Designing a minibinder against a GIY-YIG domain-containing protein

The target is a GIY-YIG domain-containing protein from Gammaproteobacteria, possibly a single domain of it.

Target sequence: MTEFTVVDISWSDRIKIHYDPDQQVHGLPEADGFQRTGFYCLYGRHPVYGPDVLLYIGETKMSATGRSFRARLGEHLKGRFWYHANLSVSLGTLEEGQQLTAQAIRAVESVLIAAHKPALNCRHIDCAMPGAEQYLIRNWEFPGALQHECSGYYWR

Starting binder sequence: GKEEIRKELEEILEFLSKEIRKLSKEKTELSQSFYRIAFSYEKAGDYEKFFFYMKQGKTKPRAIFYPELQFLYEARSRVRKMLREL

Modelled complex:
């Protein structure tokens, strides 16, 4: 290996996710980022680690299944995460001019998971997926709990 | 009018995105020059120099480029907000 493949991700400011106790559902506010595919970081209250914890990192491919960030987050909110209080999300978009294959997107996701160990992720907690060692990820704008720079090389 | 303001903001947004890409590329080129040196020492089994040049590749380009890149990202975020509120 002679150099990294650099991946730049720009992260949105936090978008608050509202809970409707009467309907027992979380509601997503209108925001431009919800109609795009990319990466997301979910934050909320954790019973052990305290308030405003990085709970989950995920990805969604643009047009691969016809689903958007909004559709993907909606499934999470109905399923695994409905009981967590004070939920918020940050949306990550690849900087213009970057083209990643679906496998590369999964590899980048696995590095983000391995480097930050979100409380509710189940896969890639100990190491990133094979082939992810080539990536150096830079997190820009509003990275929240994410490091500015993390490497798949360390998590091989 | 409103449409003229929208067009001007979209032009500023494009300019900021182009500047971000330019500086990000320059930062990448500098970082990779250090990382290539680091990987060469790793192949030679000199792990002390490997870790030194890995640290240089992380820290030196950031010190040079991060203040301007941070400013450009913040400016782009403000322009995007103005377009949403228009």
């Amino acid at each position: 290996m002679t150099e990294f493949t650099v991946v730049d991700i720009s992260w949105s400011d936090r978008i608050k996710i509202h809970y409707d106790p009467d309907q027992q559902v979380h509601g997503l506010p209108e925001a431009d980022g919800f109609q795009r595919t990319g990466f997301y970081c979910l934050y909320g209250r954790h019973p052990v680690y305290g308030p405003d914890v990085l709970l989950y990192i995920g990805e969604t491919k643009m047009s691969a299944t016809g689903r958007s960030f909004r559709a993907r987050l909606g499934e999470h909110l109905k399923g695994r995460f409905w009981y967590h209080a004070n939920l918020s999300v940050s949306l990550g978009t690849l900087e213009e001019g970057q083209q990643l294959t679906a496998q590369a997107i999964r590899a980048v996701e696995s590095v983000l998971i391995a480097a930050h160990k979100p409380a509710l992720n189940c896969r890639h907690i100990d190491c990133a997926m094979p082939g992810a060692e080539q990536y150096l990820i830079r997190n820009w704008e509003f990275p929240g709990a994410l490091q500015h720079e993390c490497s798949g090389y360390y998590w091989r | 009018g409103k449409e003229e303001i929208r067009k001007e903001l979209e032009e500023i947004l494009e300019f900021l995105s182009k500047e971000i890409r330019k500086l990000s590329k320059e930062k990448t080129e500098l970082s990779q020059s250090f990382y290539r040196i680091a990987f060469s020492y790793e192949k030679a089994g000199d792990y002390e120099k490997f870790f030194f040049y890995m640290k240089q590749g992380k820290t030196k380009p950031r010190a040079i480029f991060y203040p301007e890149l941070q400013f450009l990202y913040e400016a782009r975020s403000r322009v995007r907000k103005m377009l949403r509120e228009l």

Every complex described here is a computer model, and every binding outcome is a prediction rather than a measurement.

Does Gln32Asn+Lys58Ser give the target a stronger partner than the starting binder? Yes, a stronger one is predicted. On the binder's first helix, Asn32 keeps glutamine's hydrogen bond to the target's Phe4 backbone and its contact with Glu3, though the shorter amide no longer packs against Phe4. Position 58, on the second helix, only grazes the target's Glu149 either way. Elsewhere, polar links to the target's Glu149 and Glu95 disappear, so the contacts don't explain the gain, and neither swap can claim it alone. This candidate becomes the parent, the best design so far, on which further swaps are made.

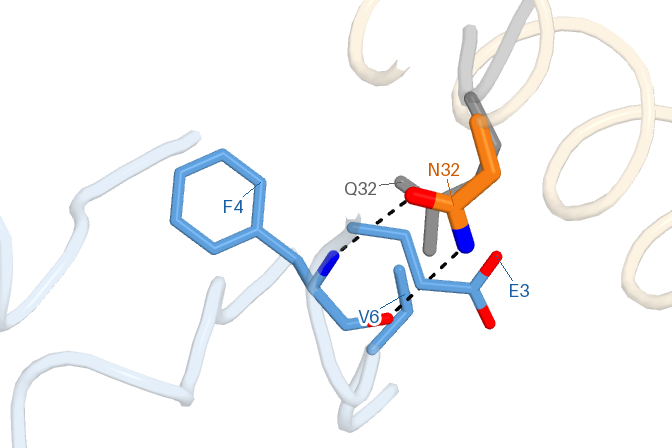
Gln32Asn beside the target's Glu3, Phe4 and Val6, with the old side chain in gray, the new one in orange and target residues in blue. Throughout, dashed lines are the polar contacts of just the one model drawn; the text counts only contacts that most of the models share.

Does Phe39Leu weaken the interaction between binder and target? Yes, the predicted interaction is much weaker. The binder's Phe39, on the first helix, lies against the target's Met1 through Phe4 and also reaches Tyr153. Leucine keeps the contacts along the start of the target chain but loses Tyr153, suggesting that it takes a broad aromatic ring to span both surfaces.

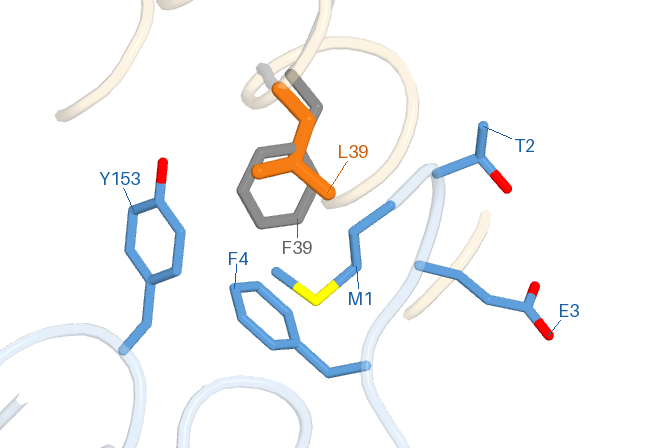
Phe39Leu with the target's Met1, Thr2, Glu3, Phe4 and Tyr153.

Is Arg36His+Gln70Val something I'd regret ordering, binding-wise? Probably; predicted binding gets far worse. The binder's Arg36 forms a salt bridge with the target's Glu3, whereas histidine, shorter and mostly neutral, finds no lasting contact. On the second helix, Val70 packs against the target's Trp140, which glutamine only brushes. The binder shifts, however, and its Thr28 and Asn32 lose their hydrogen bonds to the target. The missing salt bridge is a plausible cause, though the swaps are not separated.

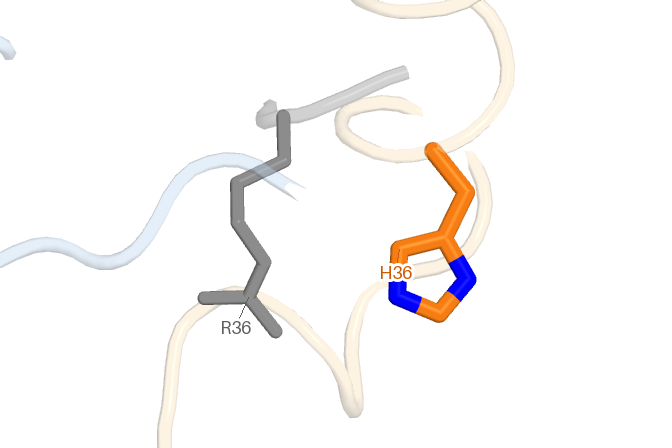
Arg36His with the parent overlaid on the candidate's pose, and no target residue near enough to draw.

Could you check whether Asn32Gln+Leu69Phe makes a stronger partner than the parent? No, the prediction is a far weaker one. No reliable binding arrangement emerges, so there are no new contacts to inspect. In the parent, Asn32 bonds to the target's Phe4 backbone and Leu69, on the second helix, rests against the target's Trp140. Since Gln32 makes that same bond in the starting binder, suspicion leans toward the bulkier Phe69, without proof.

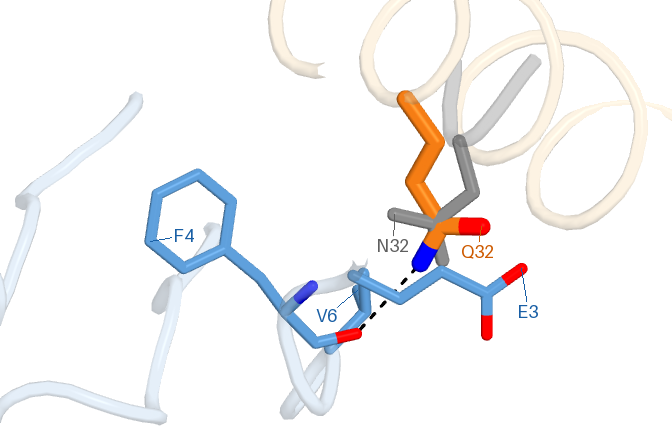
Asn32Gln beside the target's Glu3, Phe4 and Val6.

Does Asn32Ser+Phe50Leu loosen the binder's hold on the target? Yes, greatly, according to the model, which cannot place this candidate with any certainty. Serine may be too short to make Asn32's hydrogen bond to the target's Phe4 backbone. The binder's Phe50 has only a glancing contact with the target's Tyr153, but its ring could help support the binder's own helices. Either swap might be responsible.

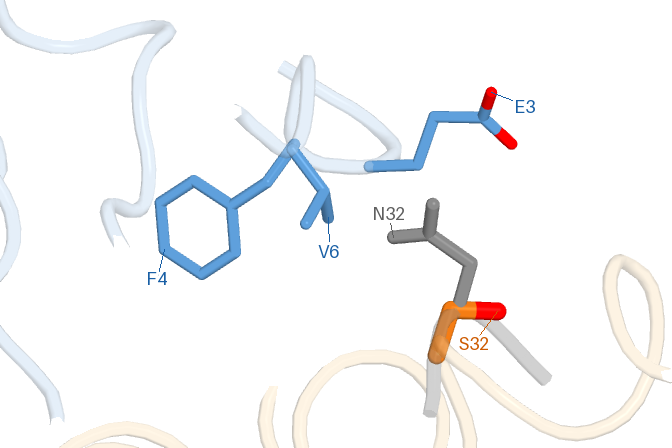
Asn32Ser overlaid on the parent's pose, near the target's Glu3, Phe4 and Val6.

Would I regret ordering Ile20Ala+Glu42Ala? Probably; computed binding is far worse, and the model settles on no dependable complex. Both positions lie on the binder's first helix, where Ile20 skims the target's Glu95 and Glu42 hydrogen-bonds to the target's Tyr153. Alanine cannot accept that bond, and it also removes most of isoleucine's hydrophobic bulk. The pair leaves open which loss matters more.

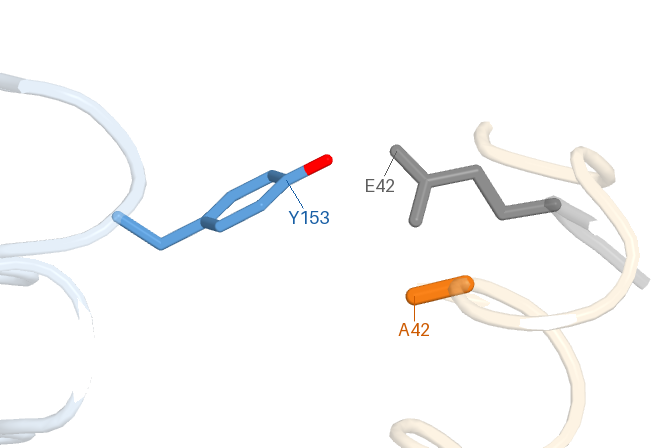
Glu42Ala beside the target's Tyr153.

Does Ile20Arg give the target a stronger partner? No, a much weaker one is expected. A positive charge near the target's Glu95 looks attractive on paper, yet no trustworthy pose results. The binder's Ile20 hardly meets the target, so its contacts don't account for this. Perhaps it helps the binder's own packing, a job that suits neither arginine nor alanine.

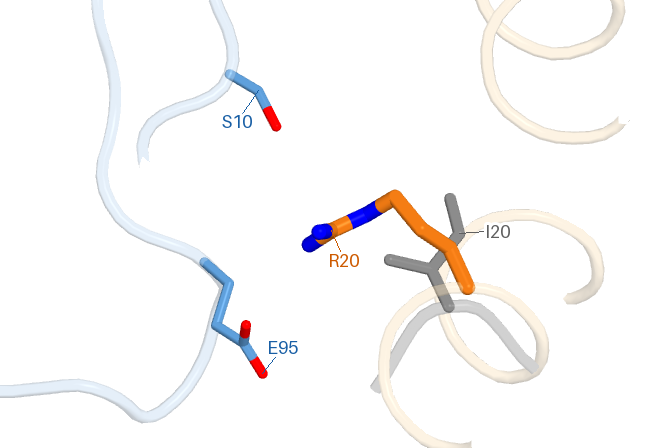
Ile20Arg near the target's Ser10 and Glu95.

Does Tyr73Gln weaken the interaction? Yes, it is predicted to weaken it severely, leaving the binder's placement uncertain. On the binder's second helix, Tyr73 lies against the target's Ser10, Trp140 and Glu141. Glutamine can still form hydrogen bonds, but it lacks the broad ring that this patch appears to need.

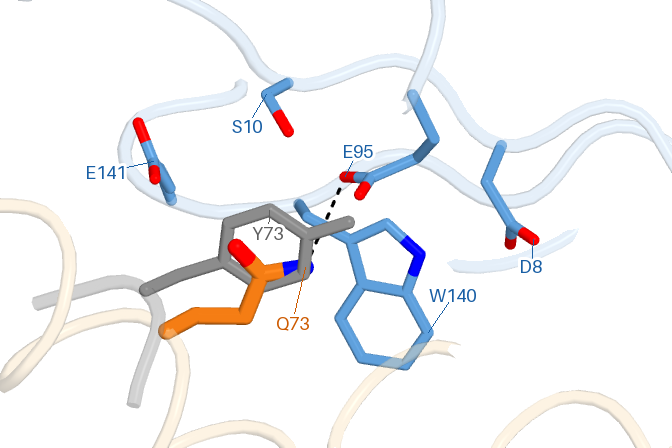
Tyr73Gln among the target's Asp8, Ser10, Glu95, Trp140 and Glu141.

Is Glu42Ser+Phe50Met an order I'd come to regret? Probably; modelled binding drops sharply. The binder's Glu42 hydrogen-bonds to the target's Tyr153, which the short serine only grazes. Flexible Met50 packs against that tyrosine more closely than phenylalanine does, while the salt bridge from the binder's Arg21 to the target's Glu96 disappears. The added packing apparently cannot make up for what is lost.

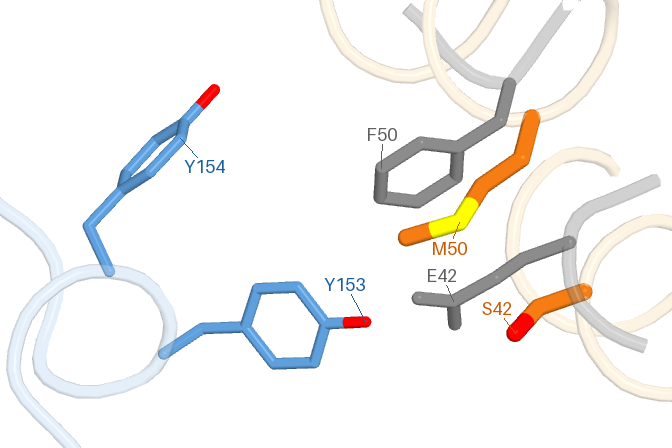
Glu42Ser+Phe50Met beside the target's Tyr153 and Tyr154.

Could you check whether Leu69Lys offers a stronger partner than the parent? No, a far weaker one is predicted, with no credible docked arrangement. The binder's Leu69 supplies a compact hydrophobic surface for the target's Trp140, and lysine brings a charge that is costly to bury. Together with the Phe69 candidate, this suggests a site sensitive to both polarity and shape.

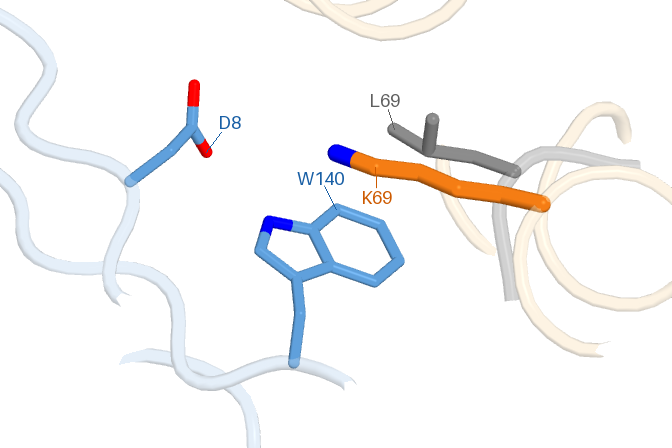
Leu69Lys near the target's Asp8 and Trp140.

Does Asn32His+Glu42Met weaken the binder's grip? Yes, by a wide margin in the prediction. His32 makes no persistent contact where asparagine bonds to the target's Phe4 backbone, and Met42 trades the hydrogen bond to the target's Tyr153 for packing against Met1. The binder moves, and its Ser24 and Thr28 lose their bonds to the target's Arg138. Giving up polar anchors together probably lets the first helix slip.

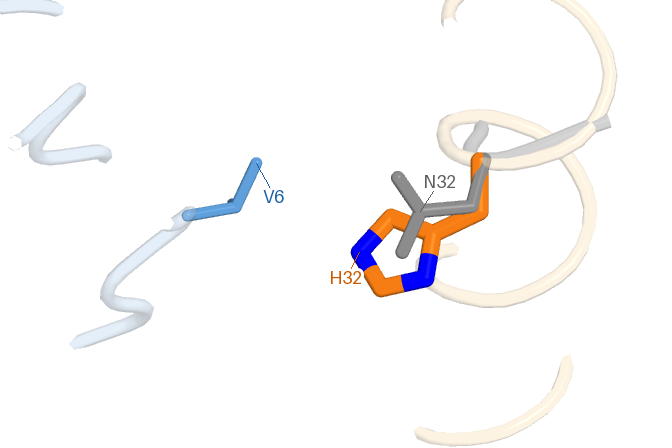
Asn32His near the target's Val6, with the parent overlaid on the candidate's pose.

Is Asn32Leu+Tyr73Ile something I'd regret ordering? Probably; predicted binding gets worse, though less drastically than in the previous candidate. Leu32 packs against the target's Phe4 and Leu136, but its side chain cannot hydrogen-bond. Ile73 leaves the target's Ser10, Trp140 and Glu141 for His148. In this shifted pose, the binder's Arg21 abandons the target's Glu96 for Glu95, Trp140 and Glu141. The new arrangement seems to compensate only in part.

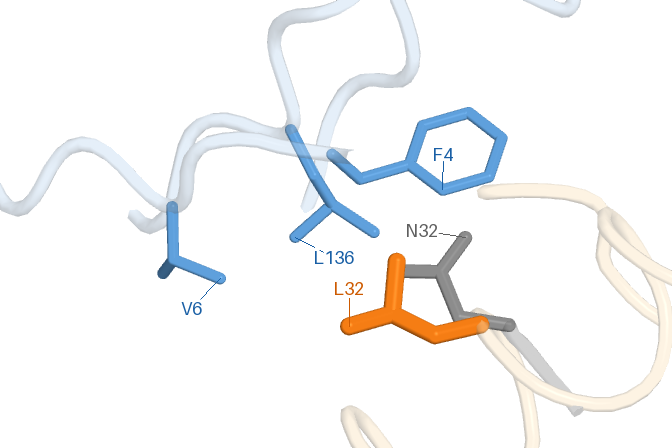
Asn32Leu near the target's Phe4, Val6 and Leu136, with the parent overlaid on the candidate's pose.

Does Arg21Lys+Arg36Glu give the target a stronger partner? No, the computed partner is far weaker, and its position on the target is unresolved. In the parent, Arg21 forms a salt bridge with the target's Glu96, and Arg36 with the target's Glu3. Lysine preserves the charge at 21, whereas glutamate at 36 would face a like charge. That reversal is the likelier culprit, in keeping with the His36 candidate, although neither tests position 36 alone.

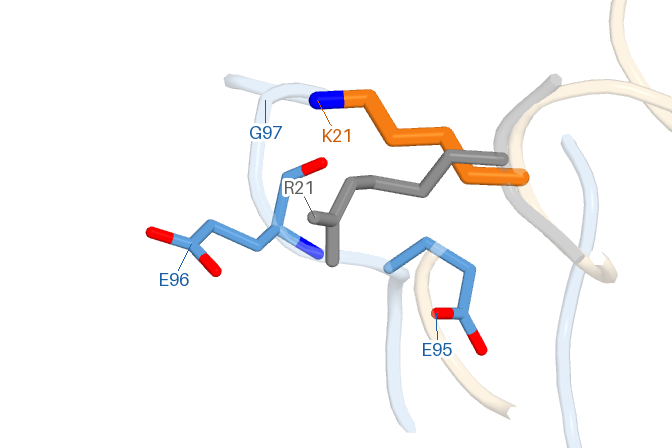
Arg21Lys overlaid on the parent's pose, near the target's Glu95, Glu96 and Gly97.

Does Ser31Ala weaken the interaction? No, the predicted interaction is essentially unaffected. On the binder's first helix, Ser31 just brushes the target's Arg138, and alanine makes no regular contact. The backbone hydrogen bond between the binder's Ser24 and Arg138 also drops out, at no evident cost. The hydroxyl at 31 seems dispensable, but with nothing gained the parent stays.

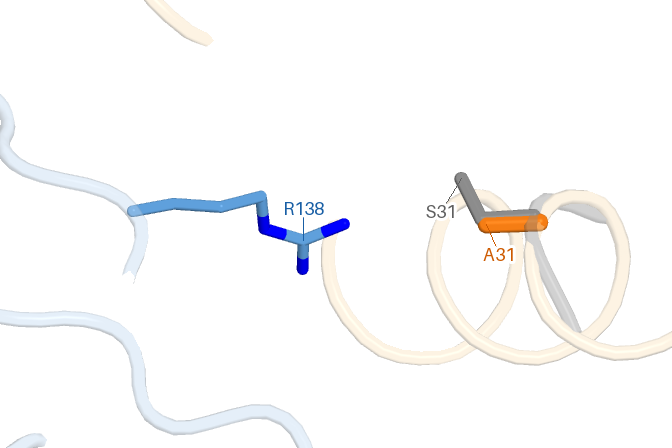
Ser31Ala beside the target's Arg138.

Would I regret ordering Glu42Asp+Arg76Glu? Probably; binding is expected to be far worse. Aspartate keeps the charge at binder position 42 but loses the bond to the target's Tyr153, perhaps for lack of reach. On the second helix, Arg76 pairs with the target's Glu95, whereas Glu76 ends up near the like-charged Glu96. The binder shifts and loses its hydrogen bonds to the target's Arg138. Repulsion from this acidic loop plausibly contributes.

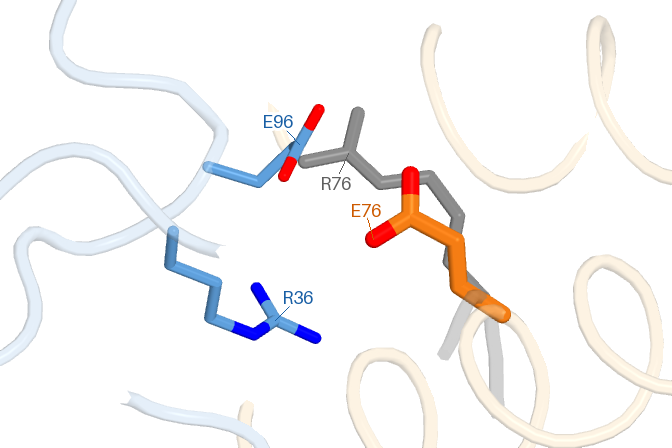
Arg76Glu with the parent overlaid on the candidate's pose, showing the target's Arg36 and Glu96.

Could you check whether Leu13Ile gives the target a stronger partner? Yes, the model predicts a stronger one. Neither side chain at this position on the binder's first helix keeps contact with the target, so any effect is presumably indirect. The binder's Lys27 regains a salt bridge with the target's Glu149, and its Arg80 no longer sits close to the target's like-charged Arg36. Isoleucine's different branching may subtly adjust how the helices pack. This candidate becomes the parent, carrying Asn32 and Ser58 forward.

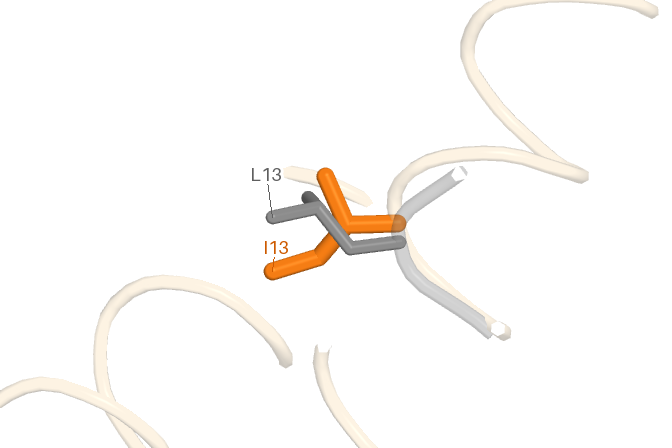
Leu13Ile, with no target residue near enough to draw.

Does Tyr73Ile weaken the interaction in this parent? Yes, the predicted weakening is large. Isoleucine still touches the target's Trp140 and Glu141 but loses Ser10, and the binder's Gln70 and Ser77 both lose their hydrogen bonds to Glu141. As with Gln73, the ring seems to be what is missing: hydrophobicity alone does not replace tyrosine's reach and flat surface.

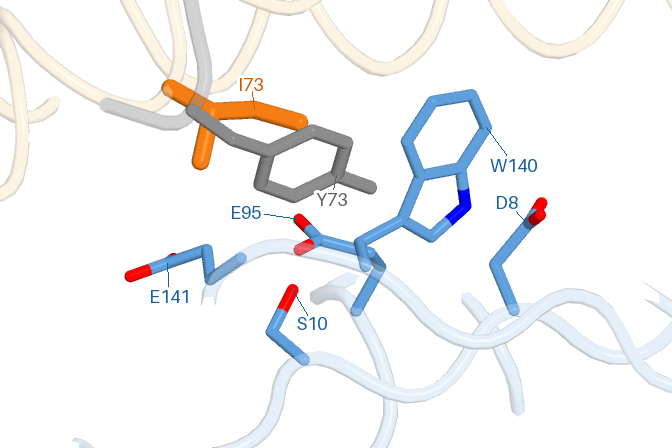
Tyr73Ile among the target's Asp8, Ser10, Glu95, Trp140 and Glu141.

The best design overall carries Leu13Ile+Gln32Asn+Lys58Ser. It is predicted to bind far better than the starting binder, and its interface is modelled with confidence.

Final binder sequence: GKEEIRKELEEIIEFLSKEIRKLSKEKTELSNSFYRIAFSYEKAGDYEKFFFYMKQGSTKPRAIFYPELQFLYEARSRVRKMLREL

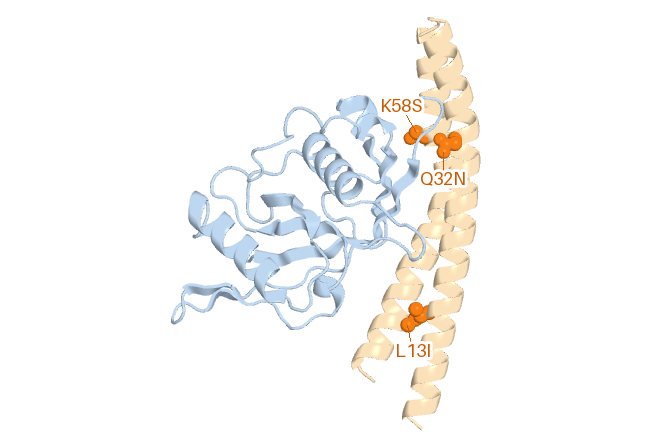
The whole final complex, with the target in pale blue, the binder in pale orange and the side chains that differ from the start as orange spheres.

On the binder's first helix, the predictions favor an aromatic Phe39 spanning the target's first residues and Tyr153, while Tyr35 and the second helix's Met54 pack against the target's Phe4. They also favor keeping Asn32 for the target's Phe4 backbone, Arg36 for Glu3, Glu42 for Tyr153 and Arg21 near Glu96, though these were changed only in paired swaps. The binder's Thr28 bonds to the target's Arg138, and Lys27 and Ser58 engage Glu149.

On the second helix, the predictions favor hydrophobic Leu69 and aromatic Tyr73 against the target's Trp140, with Gln70 and Ser77 bonding to Glu141 and a positive Arg76 facing Glu95. Isoleucine is preferred at binder positions 13 and 20 despite little or no target contact, while position 31 tolerates alanine. The predictions argue against removing the rings at 39 or 73, putting a positive charge at 20 or 69, shortening Glu42, and placing acidic side chains at 36 or 76, opposite the target's glutamates.